# Tuning a nanobody against a Hymenobacter lipocalin-like protein

The surface covered by this nanobody consisted mostly of β-strands, with neighboring loops and a short helix, and mixed aromatic and aliphatic side chains with charged ones. It belonged to a lipocalin-like domain-containing protein from Hymenobacter.

Target sequence: MPRFLSLLLLSLTLLTAACKKEESKPKPSIEGRWTLKELVDYEYDAEGKLLTQKSDSSPAALYFYTVISKDSILFYDVKDNSPLGGDKLTYLSSDTFTYSSVTVVVKELTDHKLVLRYPSRNRTAGRPYHEFEDVYSR

Starting nanobody: EVQLVESGGGLVQAGESLRLSCAASGSISIHSYWGWYRQPPGKQREGVAAIMRGGATLYAESVKGRFAISKANAKNTVYLQMNSLRPEDTAVYYCKVREFSTEYWGQGTQVTVSS

Predicted starting complex, target first:
């Protein structure tokens, strides 16, 4: 049936036209100054099931901001912009880096939001554990 | 309520070492932020060293390589080891602990470094 085959080809053509390659947007850069907006504490049982989630977005808890460059992460006191310290930043992958012997996962990065996840460092099998997120904006 | 007591300050010669201690009364979670701050004579208080709630240790550039912060969770105590002291390190040193929205400060301990 050539008309049936033609209809199938037309629908396939429309699907390929509808699936036109979207132009990729430039990826957001992690570099720059980031304002702390929320501190999150996740508690898990030994099997990895979430037990509690506690967050704080009060002004008193939002004590510092961070400045990230290609090879460093720096922290500053929001009260007077005094430096709290910093360290060299080493990437393990596109979304994972280390500083000061801690591993950090970039859970979210947009032009205006950054979420840094801190996995448990020394988790003991059979014990509950905590992980943290620091939520930033700019 | 938590109270912080600093100790270990004193008068020393340039090049010598001191170890500061900050003992907390009351329950402090292992996820807390601990920091050492100092106020030099006639200057504003400034951050010196910190342990972030994820365990990262941070230092001001002026003390990096000379000072070391550590924590003994079983003693509910944080330490600041200060090596190769300089006259510019003369200040009142303060301990701070923060758990989310709650911030606790010690009364301070004087460190004086003579040339």
């Amino acid at each position: 049936m050539p008309r049936f085959l033609s209809l199938l080809l037309l629908s396939l053509t429309l699907l390929t036209a509808a699936c036109k390659k979207e132009e990729s947007k430039p990826k957001p850069s992690i570099e720059g100054r980031w304002t702390l907006k929320e501190l999150v504490d996740y508690e898990y049982d030994a099997e990895g099931k979430l037990l509690t989630q506690k967050s704080d977005s009060s002004p008193a808890a939002l004590y510092f901001y961070t400045v990230i460059s290609k090879d460093s992460i720096l922290f500053y006191d929001v009260k007077d912009n005094s430096p709290l310290g910093g360290d060299k930043l080493t990437y393990l992958s596109s979304d994972t880096f280390t500083y000061s012997s801690v591993t950090v996962v970039v859970k979210e990065l947009t032009d205006h939001k950054l979420v840094l996840r801190y996995p448990s460092r020394n988790r003991t099998a059979g014990r509950p554990y905590h992980e943290f997120e620091d939520v930033y904006s700019r | 309520e938590v109270q912080l007591v600093e100790s270990g300050g004193g008068l020393v010669q340039a090049g010598e070492s001191l170890r500061l201690s900050c003992a907390a009364s009351g329950s402090i979670s292992i996820h807390s932020y601990w920091g050492w701050y100092r106020q030099p004579p006639g200057k504003q208080r400034e951050g010196v060293a910190a342990i972030m709630r994820g365990g990262a240790t941070l230092y001001a550039e002026s003390v990096k390589g000379r000072f070391a912060i550590s924590k003994a969770n079983a003693k509910n105590t944080v330490y600041l080891q200060m090596n190769s002291l300089r006259p510019e390190d003369t200040a009142v040193y303060y301990c701070k602990v923060r758990e989310f929205s709650t911030e606790y400060w010690g009364q301070g301990t004087q460190v004086t470094v003579s040339s």

Residues are numbered sequentially along each chain, without an antibody numbering scheme. All structures and changes in binding came from computation, and none was checked by experiment. Each design was made from, and compared with, the best one so far, called the baseline.

## 1. Positions 96 and 98

Tryptophan in place of Lys96 and isoleucine in place of Arg98, both in the binder's CDR3 loop, were predicted to boost binding. Lys96 had only grazed the target's Tyr63, whereas tryptophan packed against it. Isoleucine kept arginine's contact with that ring but lost its hydrogen bond to the target's Ala60 backbone. Nonpolar neighbors may have suited the ring better than positive charges. Both mutations entered the baseline.

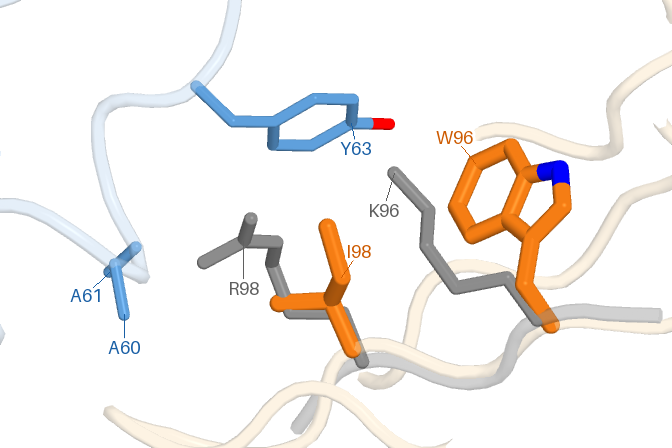
Positions 96 and 98 near target Ala60 and Tyr63, with old side chains gray, the new tryptophan and isoleucine orange, and target residues blue. These views use one predicted model apiece and draw its polar contacts as dashes; some don't hold up in repeat predictions, and the text doesn't count them.

## 2. Positions 32, 58 and 99

With aspartate in place of Ser32, isoleucine in place of Leu58 and threonine in place of Glu99, the design ranked higher. Binder positions 32 and 99 had no lasting target contact before or after. In CDR2, Ile58 retained leucine's packing against the target's Phe75, Gly85, Gly86 and Tyr99 and added Leu84. A closer hydrophobic fit was plausible, though no mutation was tested alone. All three were carried forward.

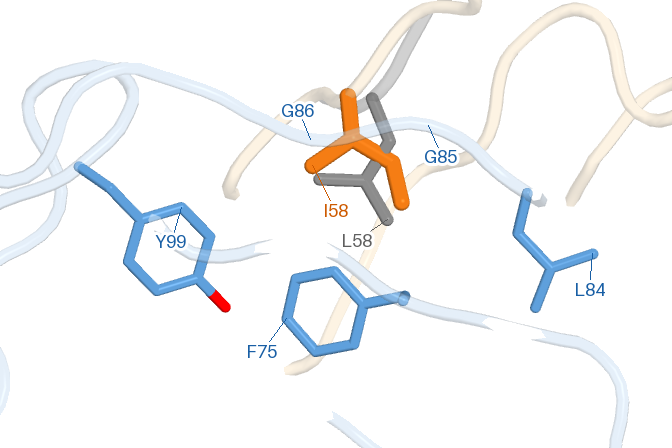
Isoleucine in place of Leu58, among target Phe75, Leu84, Gly85, Gly86 and Tyr99.

## 3. Positions 54 and 98

Leucine in place of Gly54, with valine in place of Ile98, was predicted to be neutral. Leucine packed against the target's Val102, Tyr118, Arg121 and Phe132, which glycine had merely brushed, and its backbone hydrogen-bonded to Arg121. Valine still met the target's Tyr63. The added contacts brought no evident gain, and the baseline stood.

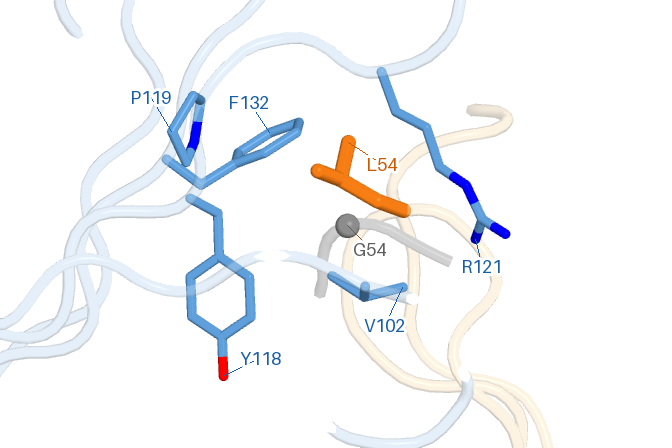
Leucine in place of Gly54, near target Val102, Tyr118, Arg121 and Phe132.

## 4. Positions 53 and 96

Lysine in place of Arg53 and methionine in place of Trp96 were strongly disfavored by the calculation. Arg53, in CDR2, had packed against the target's Leu39 and Phe132, hydrogen-bonded to the Val40 and Glu133 backbones, and formed a salt bridge with Asp134. Trp96 had rested on the target's Tyr63. The mutant could not be placed reliably, so its contacts were unknown, and it was dropped.

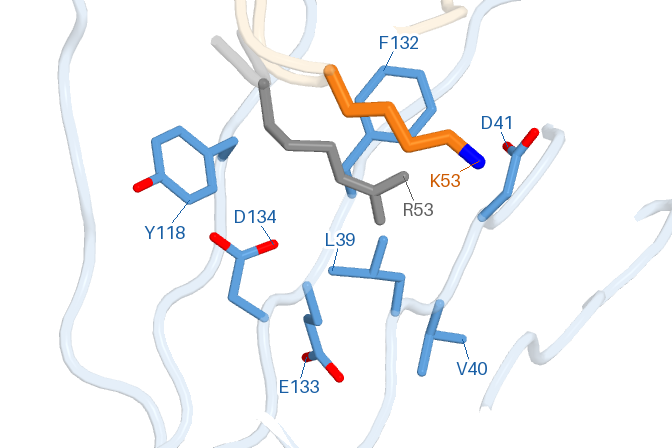
Lysine in place of Arg53, with target Leu39, Val40, Phe132, Glu133 and Asp134.

## 5. Positions 33 and 57

Predicted affinity was essentially unchanged with phenylalanine in place of Tyr33 and histidine in place of Thr57. In CDR1, phenylalanine covered the target's Leu39, Tyr63 and Phe64 as tyrosine had, suggesting that the hydroxyl was dispensable here. Histidine lost threonine's side-chain hydrogen bond to the target's Ser100 but preserved the backbone one. Neither was adopted.

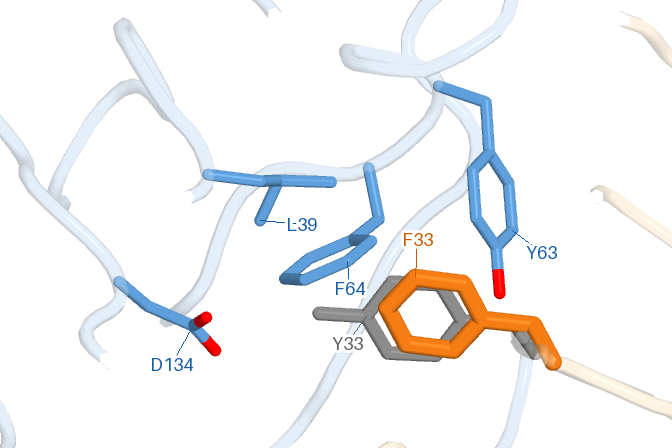
Phenylalanine in place of Tyr33, beside target Leu39, Tyr63 and Phe64.

## 6. Position 53

Lysine in place of Arg53, on its own, ranked far lower. Of arginine's contacts, only packing on the target's Phe132 survived. Lysine kept the charge, but its single amino group apparently could not reproduce the spread of hydrogen bonds made by arginine's flat, branched tip. This mutation could have sufficed to explain design 4. The baseline was retained.

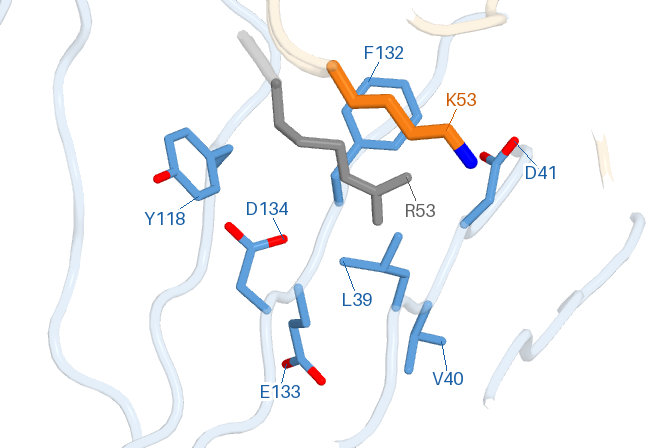
Lysine in place of Arg53, near target Val40, Phe132, Glu133 and Asp134.

## 7. Positions 100 and 101

Leucine in place of Phe100 and arginine in place of Ser101, both in CDR3, were predicted to diminish binding. Leucine kept the packing on the target's Asp56 and added a backbone hydrogen bond to its Ser58. Ser101 had hydrogen-bonded to Asp56 through backbone and side chain, whereas arginine hardly reached it despite their opposite charges. Losing those bonds may have contributed, and the pair was discarded.

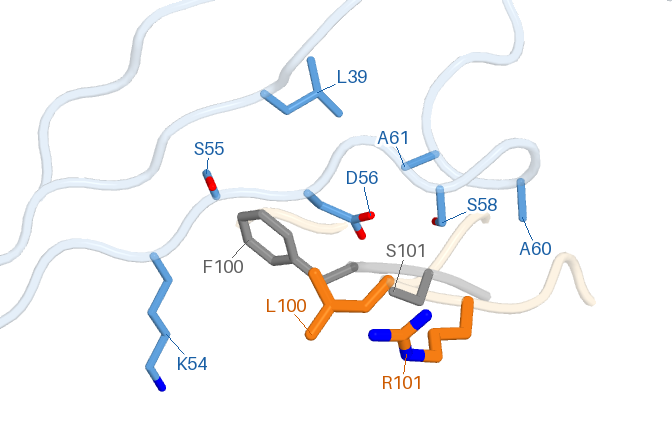
Leucine in place of Phe100 and arginine in place of Ser101, near target Asp56, Ser58 and Ala60.

## 8. Positions 56 and 57

The calculation favored isoleucine in place of Ala56 together with proline in place of Thr57. Isoleucine extended alanine's packing on the target's Tyr99 and Val102 to Tyr118. Proline gave up the side-chain hydrogen bond to the target's Ser100, kept the backbone one and packed against Arg121, which also gained a backbone bond with binder Gly54. Fuller packing and a stiffer CDR2 may both have helped. This became the baseline.

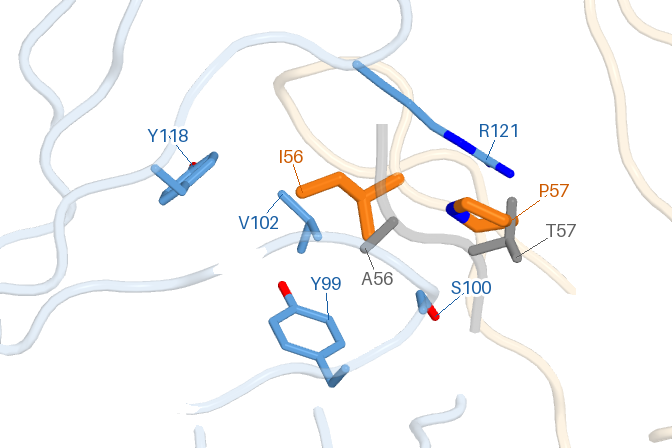
Isoleucine in place of Ala56 and proline in place of Thr57, against target Tyr99, Ser100, Val102, Tyr118 and Arg121.

## 9. Position 59

Glutamate in place of Tyr59, in CDR2, was predicted to be deleterious. Both residues made the same backbone hydrogen bond with the target's Gly86, so the contacts did not explain the decline. Tyrosine stayed.

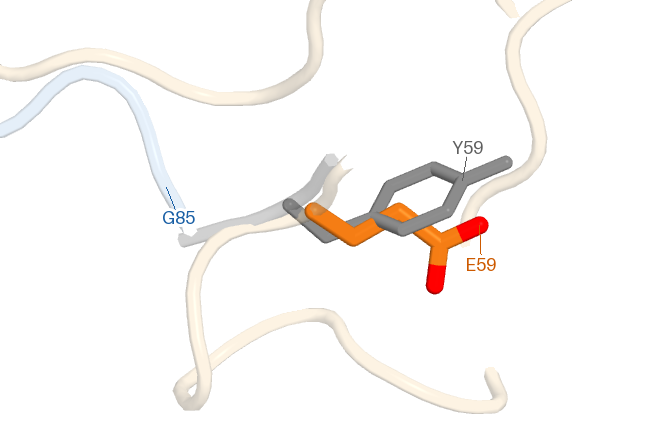
Glutamate in place of Tyr59, near target Gly85.

## 10. Positions 54 and 57

Predicted affinity was much lower with serine in place of Gly54 and alanine in place of Pro57. The binder shifted on the target. Serine met the target's Tyr99 instead of bonding to Arg121, alanine lost proline's hold on Ser100 and Arg121, and binder Arg53 lost its hydrogen bonds to the target backbone. The CDR2 turn may have needed glycine's unusual backbone angles, proline's rigidity or both, although each position had tolerated other residues earlier. The baseline stood.

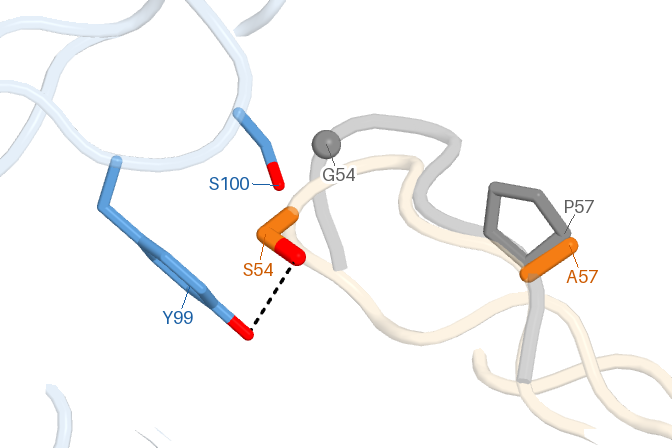
Serine in place of Gly54 and alanine in place of Pro57, near target Tyr99 and Ser100, with the old binder laid onto the new pose.

## 11. Positions 59 and 100

Serine in place of Tyr59, combined with leucine in place of Phe100, ranked lower. Serine maintained the backbone bond to the target's Gly86. Phe100 now only skimmed the target's Ala60 and Ala61, while leucine packed on Asp56 and bonded to Ser58 through its backbone. Elsewhere, binder Gly54 and Pro57 lost contacts with target Arg121, though Gly55 gained one. Each position had already featured in a lower-ranked design, so the cause remained unresolved. Neither mutation was kept.

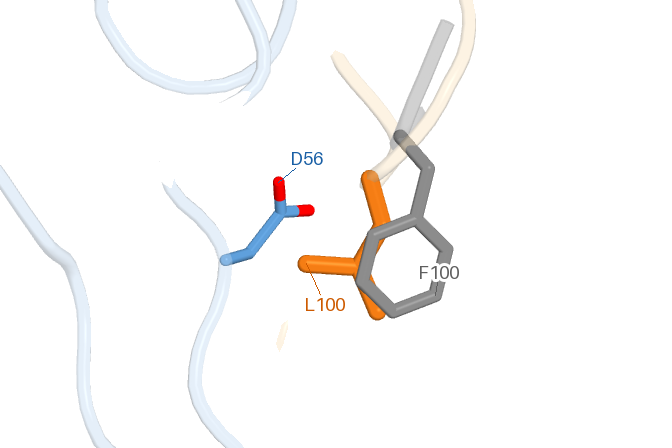
Leucine in place of Phe100, beside target Asp56.

## 12. Positions 58 and 103

Tyrosine in place of Ile58 and phenylalanine in place of Glu103 were predicted to diminish binding sharply. No trustworthy binding geometry emerged. Ile58 had nestled against the target's Phe75 and Leu84 to Gly86, where a ring might have been too bulky. Phenylalanine, in CDR3, could not supply Glu103's salt bridge to the target's Lys79. Either could have been responsible, and both were dropped.

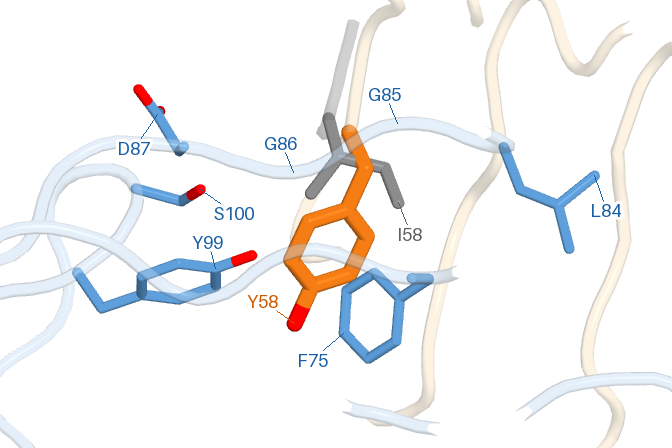
Tyrosine in place of Ile58, with target Phe75, Leu84, Gly85 and Gly86.

## 13. Position 53

Glutamine in place of Arg53 was predicted to be beneficial. It gave up the salt bridge, the Phe132 contact and the bonds to the target backbone, but hydrogen-bonded to the target's Asp134 and Tyr136 and packed against Leu36, Leu39 and Asp134. Binder Tyr33 and Ile98 also gained contact with target Pro59, and Tyr33 bonded to Ser58. Taken with lysine's result, this suggested that well-placed hydrogen bonds mattered more than positive charge. Gln53 joined the baseline.

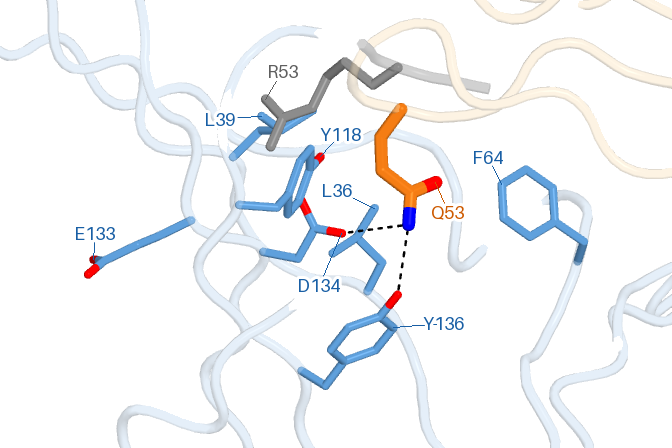
Glutamine in place of Arg53, among target Leu36, Leu39, Asp134 and Tyr136.

## 14. Positions 31 and 33

Asparagine in place of His31 and valine in place of Tyr33, both in CDR1, were disfavored by the calculation. Histidine had scarcely met the target's Asp56, while asparagine hydrogen-bonded to it and to the Ser57 backbone and packed on Leu39. Valine still touched the target's Phe64 but lost tyrosine's contacts with Ser58 and Pro59. Losing the ring perhaps outweighed the new bonds, and the pair was set aside.

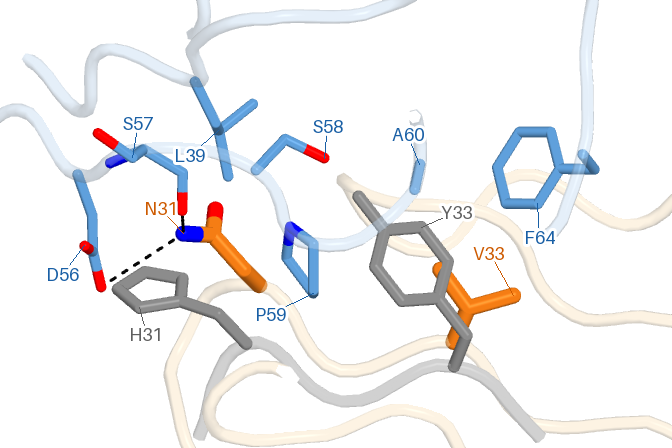
Asparagine in place of His31 and valine in place of Tyr33, near target Asp56, Ser58, Pro59 and Phe64.

## 15. Positions 96 and 103

With lysine in place of Trp96 and aspartate in place of Glu103, the design ranked far lower. Trp96 had by now no persistent target contact, and lysine formed a salt bridge with the target's Asp77. The shorter Asp103 still paired with the target's Lys79, but lost Tyr63 and lay near the like-charged Asp77. The binder shifted, taking its Tyr33 away from target Ser58, Pro59 and Phe64. Repulsion, or loss of tryptophan's support for CDR3, might have been the cause. The baseline was unchanged.

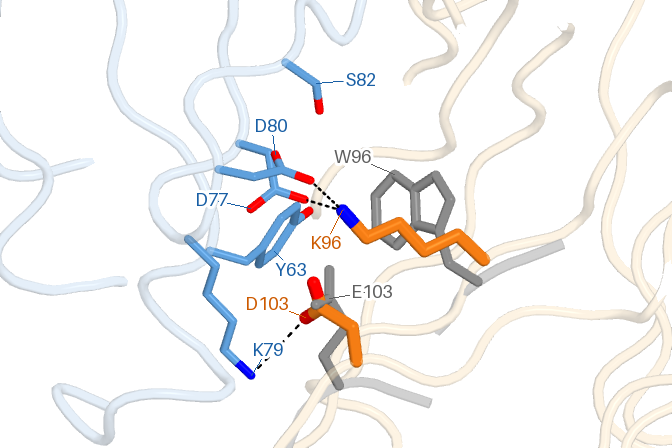
Lysine in place of Trp96 and aspartate in place of Glu103, near target Tyr63, Asp77 and Lys79.

## 16. Position 33

Tryptophan in place of Tyr33 gave a much lower predicted affinity. No dependable model of the complex was obtained. Tyrosine had fitted against the target's Pro59 and Phe64 while bonding to Ser58, and the double ring was probably too large for that space. Tyrosine was retained.

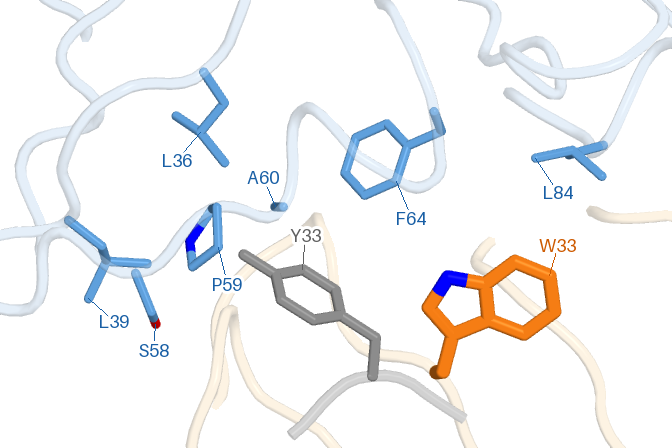
Tryptophan in place of Tyr33, with target Ser58, Pro59 and Phe64.

## What the predictions favor

Design 13 was the best overall and ranked far above the start, with a confidently modelled interface. It carried Asp32, Gln53, Ile56, Pro57, Ile58, Trp96, Ile98 and Thr99.

Final nanobody: EVQLVESGGGLVQAGESLRLSCAASGSISIHDYWGWYRQPPGKQREGVAAIMQGGIPIYAESVKGRFAISKANAKNTVYLQMNSLRPEDTAVYYCWVITFSTEYWGQGTQVTVSS

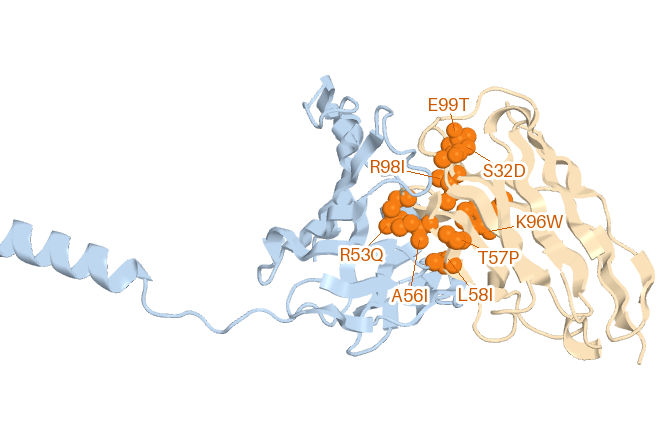
The final complex, with the target pale blue, the binder pale orange and side chains that differ from the start as orange spheres.

CDR2 carried much of the modelled interface. The predictions favored glutamine at binder position 53, bonding to target Asp134 and Tyr136. Alongside it, they favored branched hydrophobic side chains at 56, against target Tyr99, Val102 and Tyr118, and at 58, against target Phe75 and Leu84, with proline between them. Beyond CDR2, they favored a single aromatic ring at 33 against target Pro59 and Phe64, an aliphatic residue at 98 on target Tyr63, and glutamate at 103 reaching target Lys79. Binder Tyr59 and Trp96 appeared worth keeping, although their final contacts did not show why.

The clearest substitutions to avoid were lysine at 53, tryptophan at 33 and, less severely, glutamate at 59, each disfavored on its own. Evidence from combined mutations also argued, less certainly, against a ring at 58, a shorter acid at 103, leucine at 100, and replacing Gly54 and Pro57 together.